User: What surface does this nanobody cover on its target, an acyl-ACP thioesterase N-terminal hotdog domain-containing protein from Bacteroidota?

Target: MQYIHTIEIKVTAEHLDHNNHVNNVQFVHWVEQAAAEHWDILKVETPYENDYWIMYDHHIQYKKQVFLGDTIIVKTYPEAPEGVKQPRKVEFYVNDQLMVDSRTLWVLCDSETNKVRRLGADWLARYGF

Starting nanobody: QVQLVESGGGLVQPRGSLRLSCAASGFTFPIRYMSWYRQAPGKEREMVSTIFIISGIINYSDSVKGRFTISRDNAKNTVYLHMNSLKPEDTAVYYCNARDRRLSPWGQGTQVTVSS

Backbone model:
């Protein structure tokens, strides 16, 4: 089974800009949060590791606007690694329609040395690779 | 300053109930998950329950499933552990742990004692 992490978000007034649409910056926060939670769930199910991720690159398309009261289904999944870079998709749906489409590149760092490390084969298997 | 403050521990009879609280403060980044762990004398600290903040996914250890419930107060950055059907083997110091982007601090713990 491919590891797709799904989150449901109800849009509230705190998420909106002055034009009454969900703020573009808010989607960037949700991208980071969705990625982090997927990692955290896998990490908590195994011995604890003190690594952290840094976002290297982010391409995001705001295809359609999202409004107060909408329910967003966020789907996130990793793609095959590119050397030390780990791509991830984050897709935002309202009523099964793709509203915002994001692809990020992440780099894993060792929390003790602050140096970049590769994602090991056991972690790739947990992601379904 | 980052703080986790546990409360609600105490002495309870078998089959009794307690509610533990953990209030989080001073985190710079949004908390991603909060956990309860416990440590009985002479044993290693073990996970009891975790709640993942964004999705609301909850994990329980097998030893507490059906007896304990974790919940969260969104407004207060506080999680609770509702412990029911308590047994002498639940006697331990219960620790709160929370994780944000950078830190995974622990509280000082609260003692739960279930009389035999």
């Amino acid at each position: 089974m491919q590891y797709i992490h799904t989150i449901e978000i109800k849009v509230t007034a705190e998420h909106l800009d002055h034009n009454n649409h969900v703020n573009n910056v808010q989607f960037v926060h949700w991208v980071e949060q969705a990625a982090a939670e997927h990692w955290d769930i896998l990490k908590v199910e195994t011995p604890y590791e003190n690594d952290y991720w840094i976002m290297y690159d982010h391409h995001i398309q705001y295809k359609k606007q999202v409004f107060l009261g909408d329910t967003i289904i966020v789907k996130t999944y990793p793609e095959a690694p590119e050397g030390v870079k780990q791509p991830r998709k984050v897709e935002f749906y309202v009523n099964d329609q793709l509203m915002v489409d994001s692809r990020t590149l992440w780099v894993l760092c060792d929390s003790e040395t602050n140096k970049v490390r590769r994602l090991g084969a056991d972690w790739l298997a947990r992601y379904g690779f | 300053q980052v703080q986790l403050v546990e409360s609600g521990g105490g002495l309870v009879q078998p089959r009794g109930s307690l509610r533990l609280s953990c209030a989080a403060s001073g985190f710079t980044f949004p908390i991603r998950y909060m956990s309860w762990y416990r440590q009985a004398p002479g044993k290693e600290r073990e996970m009891v329950s975790t709640i993942f903040i964004i999705s609301g996914i909850i994990n329980y250890s097998d030893s507490v499933k059906g007896r304990f419930t974790i919940s969260r107060d969104n407004a207060k950055n506080t999680v609770y552990l509702h412990m029911n059907s308590l047994k002498p083997e639940d006697t331990a110091v219960y620790y709160c742990n929370a994780r944000d982007r950078r830190l995974s601090p622990w509280g000082q713990g609260t003692q739960v004692t279930v009389s035999s």

Reply: It covers a mostly helical surface, where the target's acidic E37 and D40 lie among Q33, A36, I41, K43 and V44, with I7 on a neighboring strand. The binder meets it with R32 and Y33 in CDR1, F52, I54 and S55 in CDR2, and R99 in CDR3. Numbering is sequential along each chain and follows no antibody scheme. All structures and outcomes here come from computation, not measurement.

User: What does S104->N do in the binder's CDR3?

Reply: S104 has no persistent contact with the target. Predicted affinity is higher with asparagine. N104 makes no lasting contact either, so the contacts don't explain the gain. The substitution is carried forward into the baseline, the best design so far, on which each new variant is built.

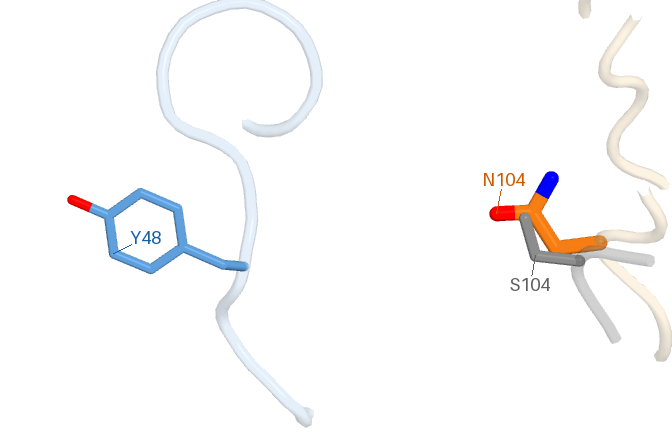
Binder S104->N is shown with target Y48, with the old side chain gray, the new one orange and the target residue blue. Here and below, any dashes link polar atoms that lie close in one sampled model; the discussion ignores those that don't recur across predictions.

User: What about R101->I in the same loop?

Reply: In the baseline, R101 forms a salt bridge with target E32. The variant is predicted to bind more weakly. Isoleucine finds no stable partner on the target, and losing the charge pair is the likely cost. R101 stays.

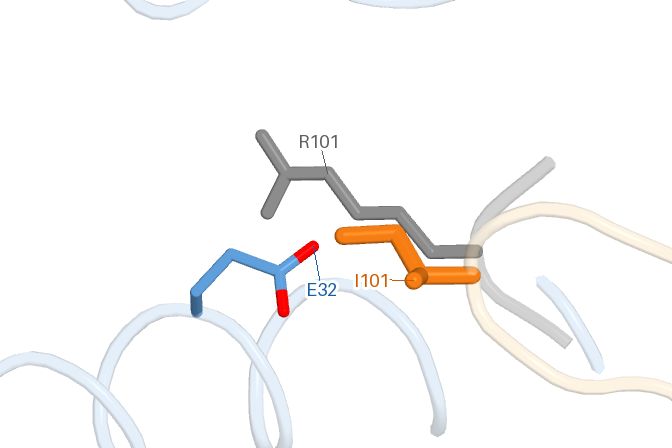
Binder R101->I is shown with target E32.

User: And R32->K, in the binder's CDR1?

Reply: R32 rests against target A36 and forms a salt bridge with target D40. Lysine is predicted to diminish binding sharply, and no reliable bound arrangement emerges. Positive charge alone seems insufficient, perhaps because arginine's flat guanidinium group offers a reach and hydrogen-bonding geometry that lysine lacks.

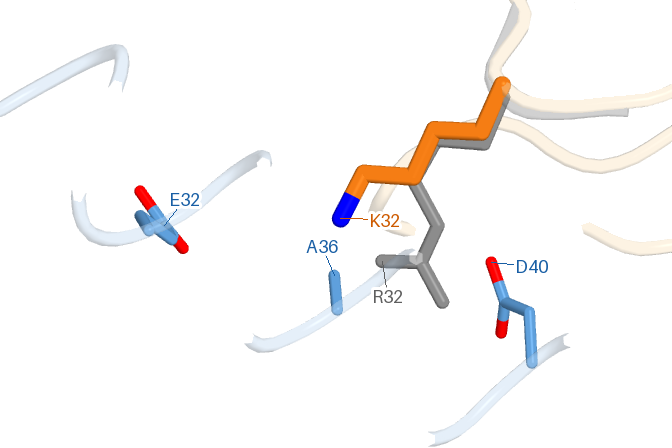
Binder R32->K is overlaid on the baseline pose, with target E32, A36 and D40.

User: How does P30->H fare, also in CDR1?

Reply: P30 makes no consistent contact with the target. Histidine is predicted to be tolerated, leaving binding about the same. It lies against target Q33, but this added contact brings no evident benefit, and the baseline keeps proline.

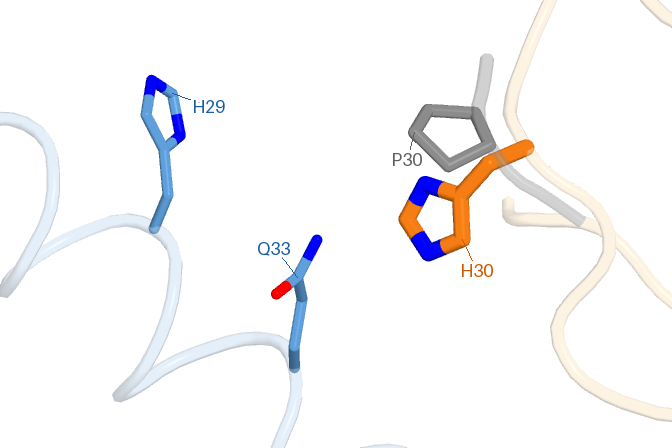
Binder P30->H appears with target H29 and Q33.

User: What happens with Y33->L in that loop?

Reply: The binder's Y33 sits against target D40 and V44. Leucine comes out far behind in the prediction, with the binder's placement left uncertain. A shorter, branched side chain probably cannot cover the surface that the aromatic ring spans.

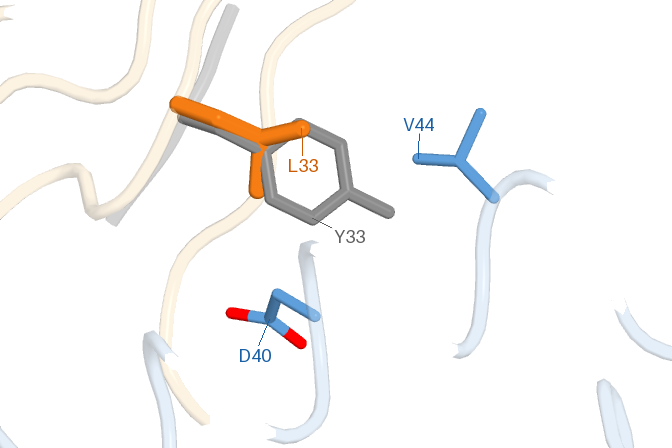
Binder Y33->L is drawn with target D40 and V44.

User: In the binder's CDR2, what does I53->K do?

Reply: I53 only grazes target E37. The substitution is predicted to be severely damaging. No dependable complex is modelled, although lysine near a glutamate might look attractive. So slight a contact doesn't explain the loss; isoleucine may instead help shape the loop for its neighbors.

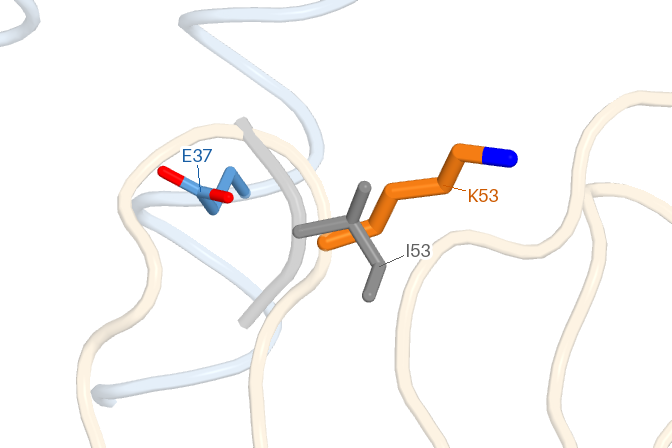
Binder I53->K is shown with target E37.

User: And S55->W, further along CDR2?

Reply: S55 is hydrogen-bonded to target E37 through both backbone and side chain. Predicted affinity is much lower with tryptophan, and the binder has no well-defined position. The bulky indole probably cannot fit where the small hydroxyl meets the carboxylate.

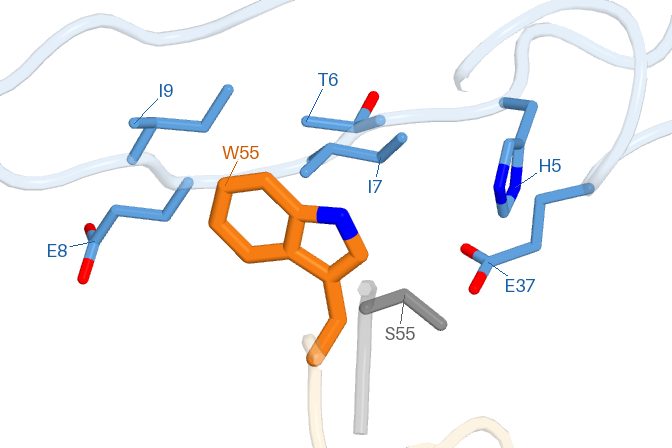
Binder S55->W is overlaid on the baseline pose, with target H5 through I9 and E37.

User: What about the binder's F52->I?

Reply: F52, in CDR2, lies across target E37, D40, I41 and V44. This variant is predicted to bind far more weakly. Its placement is too uncertain for new contacts to be described. Isoleucine is still hydrophobic, which suggests that this stretch of helix needs the breadth and flatness of the ring.

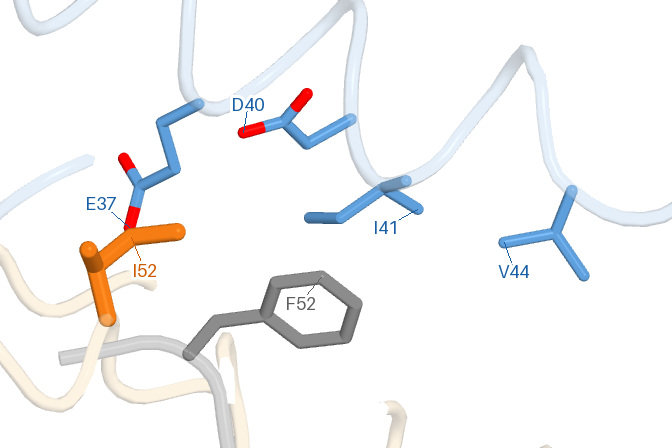
Binder F52->I appears with target E37, D40, I41 and V44.

User: How does I54->F fare in the same loop?

Reply: In the baseline, I54 touches target I7 and Q33, and its backbone hydrogen-bonds to target E37. Phenylalanine is predicted to boost binding. It keeps those interactions and also reaches target I9, W30 and A34. The larger ring appears to fill a mostly nonpolar patch between strand and helix, shielding it from water. The baseline now carries I54->F/S104->N.

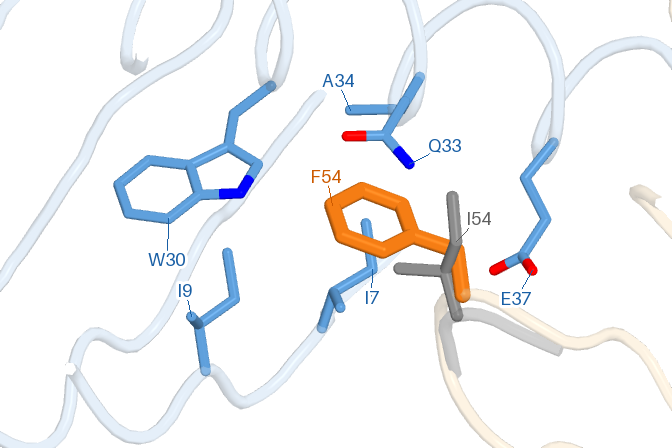
Binder I54->F is shown with target I7, I9, W30, Q33, A34 and E37.

User: On that baseline, what does S55->R do?

Reply: The binder's S55 now touches target I7 while keeping its hydrogen bonds to target E37. Arginine comes out far behind in the prediction and yields no trustworthy bound structure. It could pair with glutamate in principle, but is probably too long for the space that serine occupies.

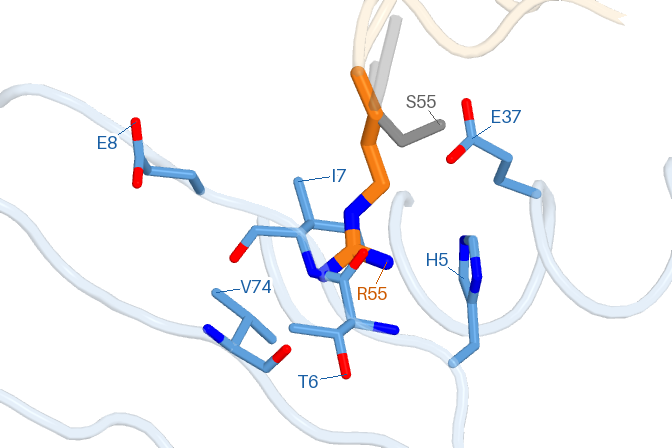
Binder S55->R is overlaid on the baseline pose, with target H5 through E8, E37 and V74.

User: And F54->T in the binder?

Reply: F54 nestles among target I7, I9, W30, Q33 and A34, with its backbone bonded to target E37. Predicted affinity is lower with threonine. Only the I7 contact and the backbone hydrogen bond remain, so the likely cost is leaving the rest of the patch uncovered.

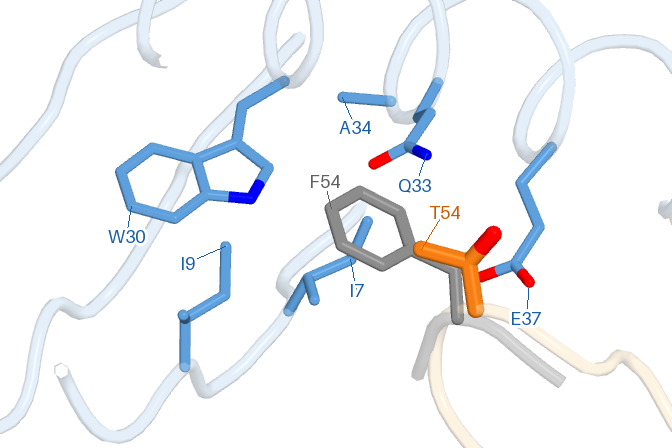
Binder F54->T is drawn with target I7, I9, W30, Q33, A34 and E37.

User: What does F54->S give at that position?

Reply: It replaces the same ring, which spans from the target's I7 and I9 to the helix around W30. Serine is predicted to diminish binding greatly, and no clear binding mode emerges. Being small and polar, it presumably supplies almost none of the ring's nonpolar packing.

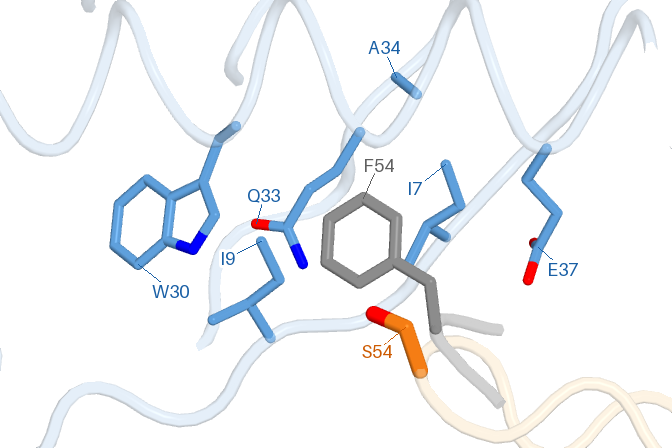
Binder F54->S is overlaid on the baseline pose, with target I7, I9, W30, Q33, A34 and E37.

User: How about S55->N, next door in CDR2?

Reply: S55 sits against target I7 and hydrogen-bonds to target E37. Asparagine is predicted to be highly damaging, and the binder cannot be placed reliably. An amide can also donate hydrogen bonds, so polarity seems insufficient. Serine's small size and the exact position of its hydroxyl probably both matter.

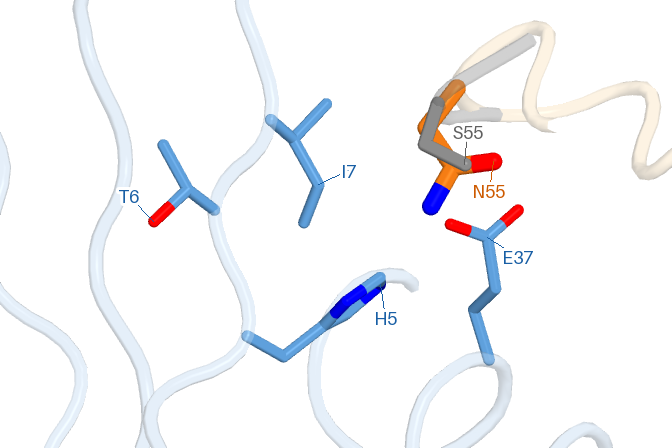
Binder S55->N is overlaid on the baseline pose, with target H5, T6, I7 and E37.

User: Back in CDR1, what does R32->Y do?

Reply: In the current baseline, R32's contact is its salt bridge with target D40. The variant comes out behind in the prediction. Tyrosine leans on target A36, while the binder's R99 picks up a salt bridge with target D40. That rearrangement apparently does not make up for the original pairing.

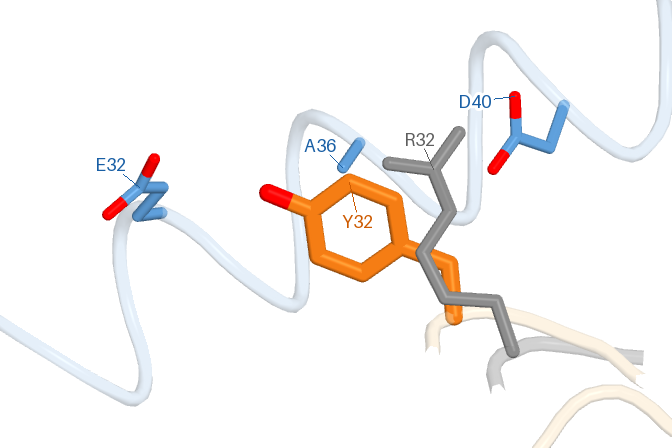
Binder R32->Y appears with target E32, A36 and D40.

User: And R32->E?

Reply: This reverses the charge of the binder residue paired with target D40. The variant is predicted to bind more weakly. The new glutamate touches target A36 and D40, bringing negative charges together where they probably repel. Lysine, on an earlier baseline, has the larger predicted penalty despite staying positive, so charge cannot be the whole explanation at this position.

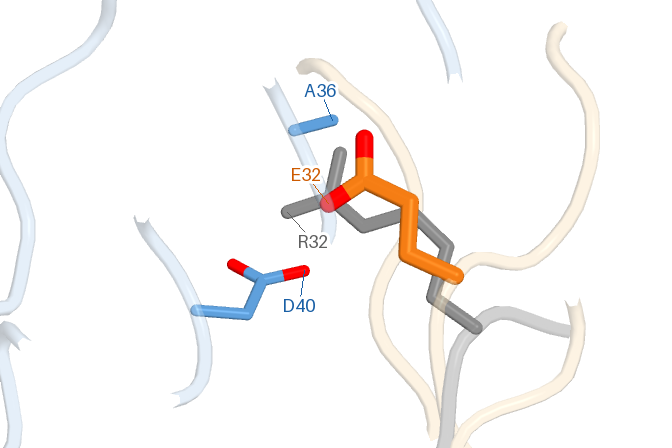
Binder R32->E is shown with target A36 and D40.

User: What happens with F54->V in CDR2?

Reply: F54 covers target I7, I9, W30, Q33 and A34, and its backbone bonds to target E37. With valine, predicted affinity is far lower. V54 retains only the I7 contact and the backbone bond, and the binder's S55 loses its own contact with target I7. That extra loss may be why valine fares worse than the similarly sized threonine. Hydrophobicity without reach seems to do little here.

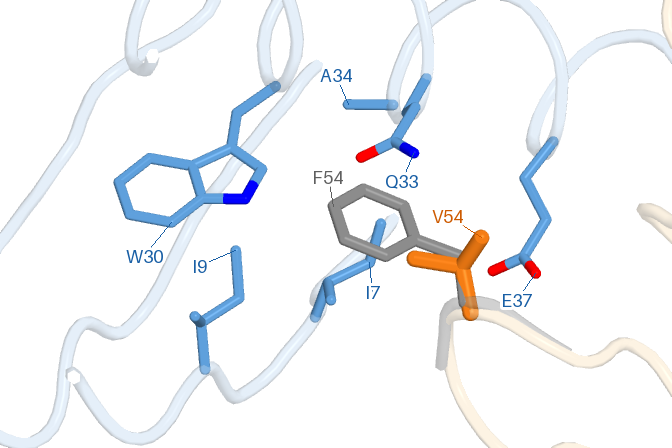
Binder F54->V is drawn with target I7, I9, W30, Q33, A34 and E37.

User: And S55->Y in the same loop?

Reply: The binder's S55 tucks against target I7 and hydrogen-bonds to target E37. The variant is predicted to bind much more weakly, with no convincing fit on the target. Tyrosine keeps a hydroxyl but carries it at the far end of a ring. Like tryptophan, arginine and asparagine, it is probably too large for this spot.

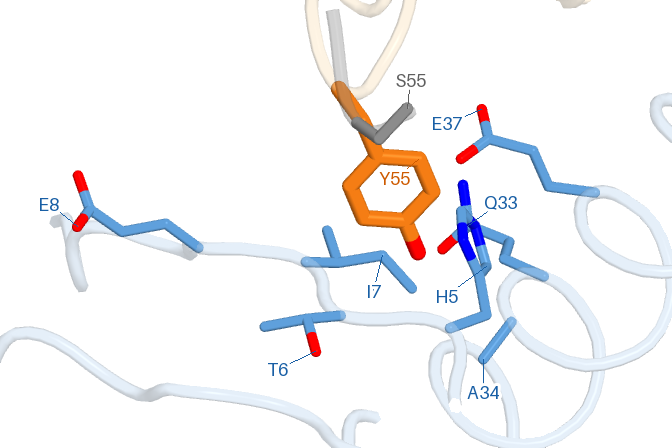
Binder S55->Y is overlaid on the baseline pose, with target H5 through E8, Q33, A34 and E37.

User: What does Y33->R do in CDR1?

Reply: Y33 lies against target D40 and V44. Arginine is predicted to diminish binding. It only brushes target V44 and forms no salt bridge with target D40, while the binder's F52 also loses touch with V44. Together with the leucine result, this suggests that the tyrosine ring supplies packing that these nonaromatic side chains cannot, and it may help seat F52.

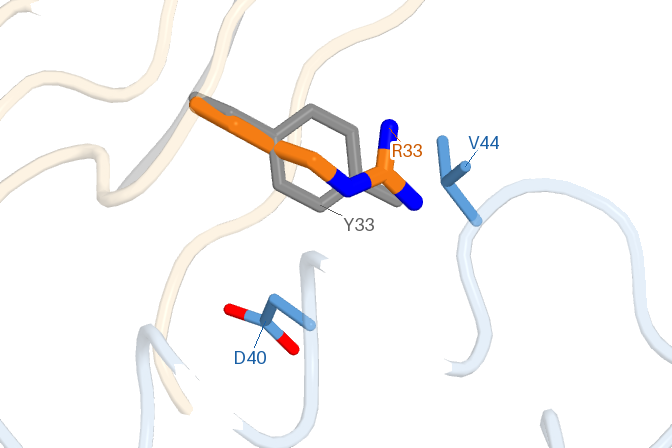
Binder Y33->R is shown with target D40 and V44.

User: Which design comes out best overall?

Reply: The one carrying I54->F/S104->N. Its predicted affinity is far higher than that of the starting nanobody, though its interface is modelled with only moderate confidence.

Final nanobody: QVQLVESGGGLVQPRGSLRLSCAASGFTFPIRYMSWYRQAPGKEREMVSTIFIFSGIINYSDSVKGRFTISRDNAKNTVYLHMNSLKPEDTAVYYCNARDRRLNPWGQGTQVTVSS

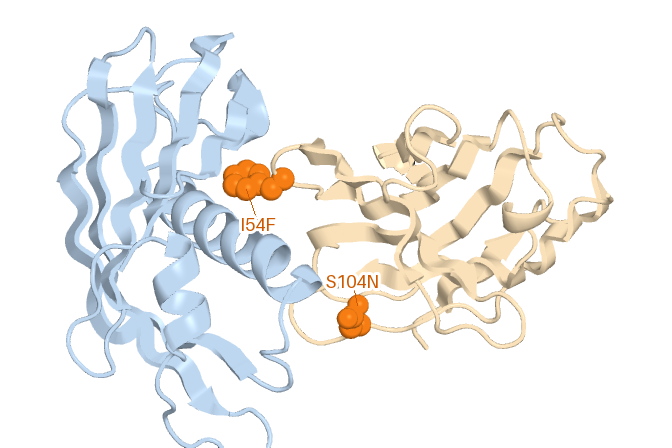
The whole final complex is shown with the target pale blue, the binder pale orange and the side chains of I54->F/S104->N as orange spheres.

User: What does this target want from a binder?

Reply: The predictions favor aromatic packing together with well-placed partners for the target's acidic residues. The binder's Y33 and F52 cover the helix around target D40 and V44, and F54 reaches the patch around target I7, I9 and W30. Position 55 favors a small serine hydrogen-bonded to target E37, and position 32 an arginine paired with target D40. The binder's I53, R101 and N104 are also preferred, though the contacts leave I53 and N104 unexplained.

The predictions argue against shrinking position 54, enlarging position 55, removing the rings at 33 and 52, or treating lysine as a stand-in for R32. Adding positive charge merely because an acidic residue is nearby is disfavored at binder positions 33, 53 and 55, where shape appears to matter more.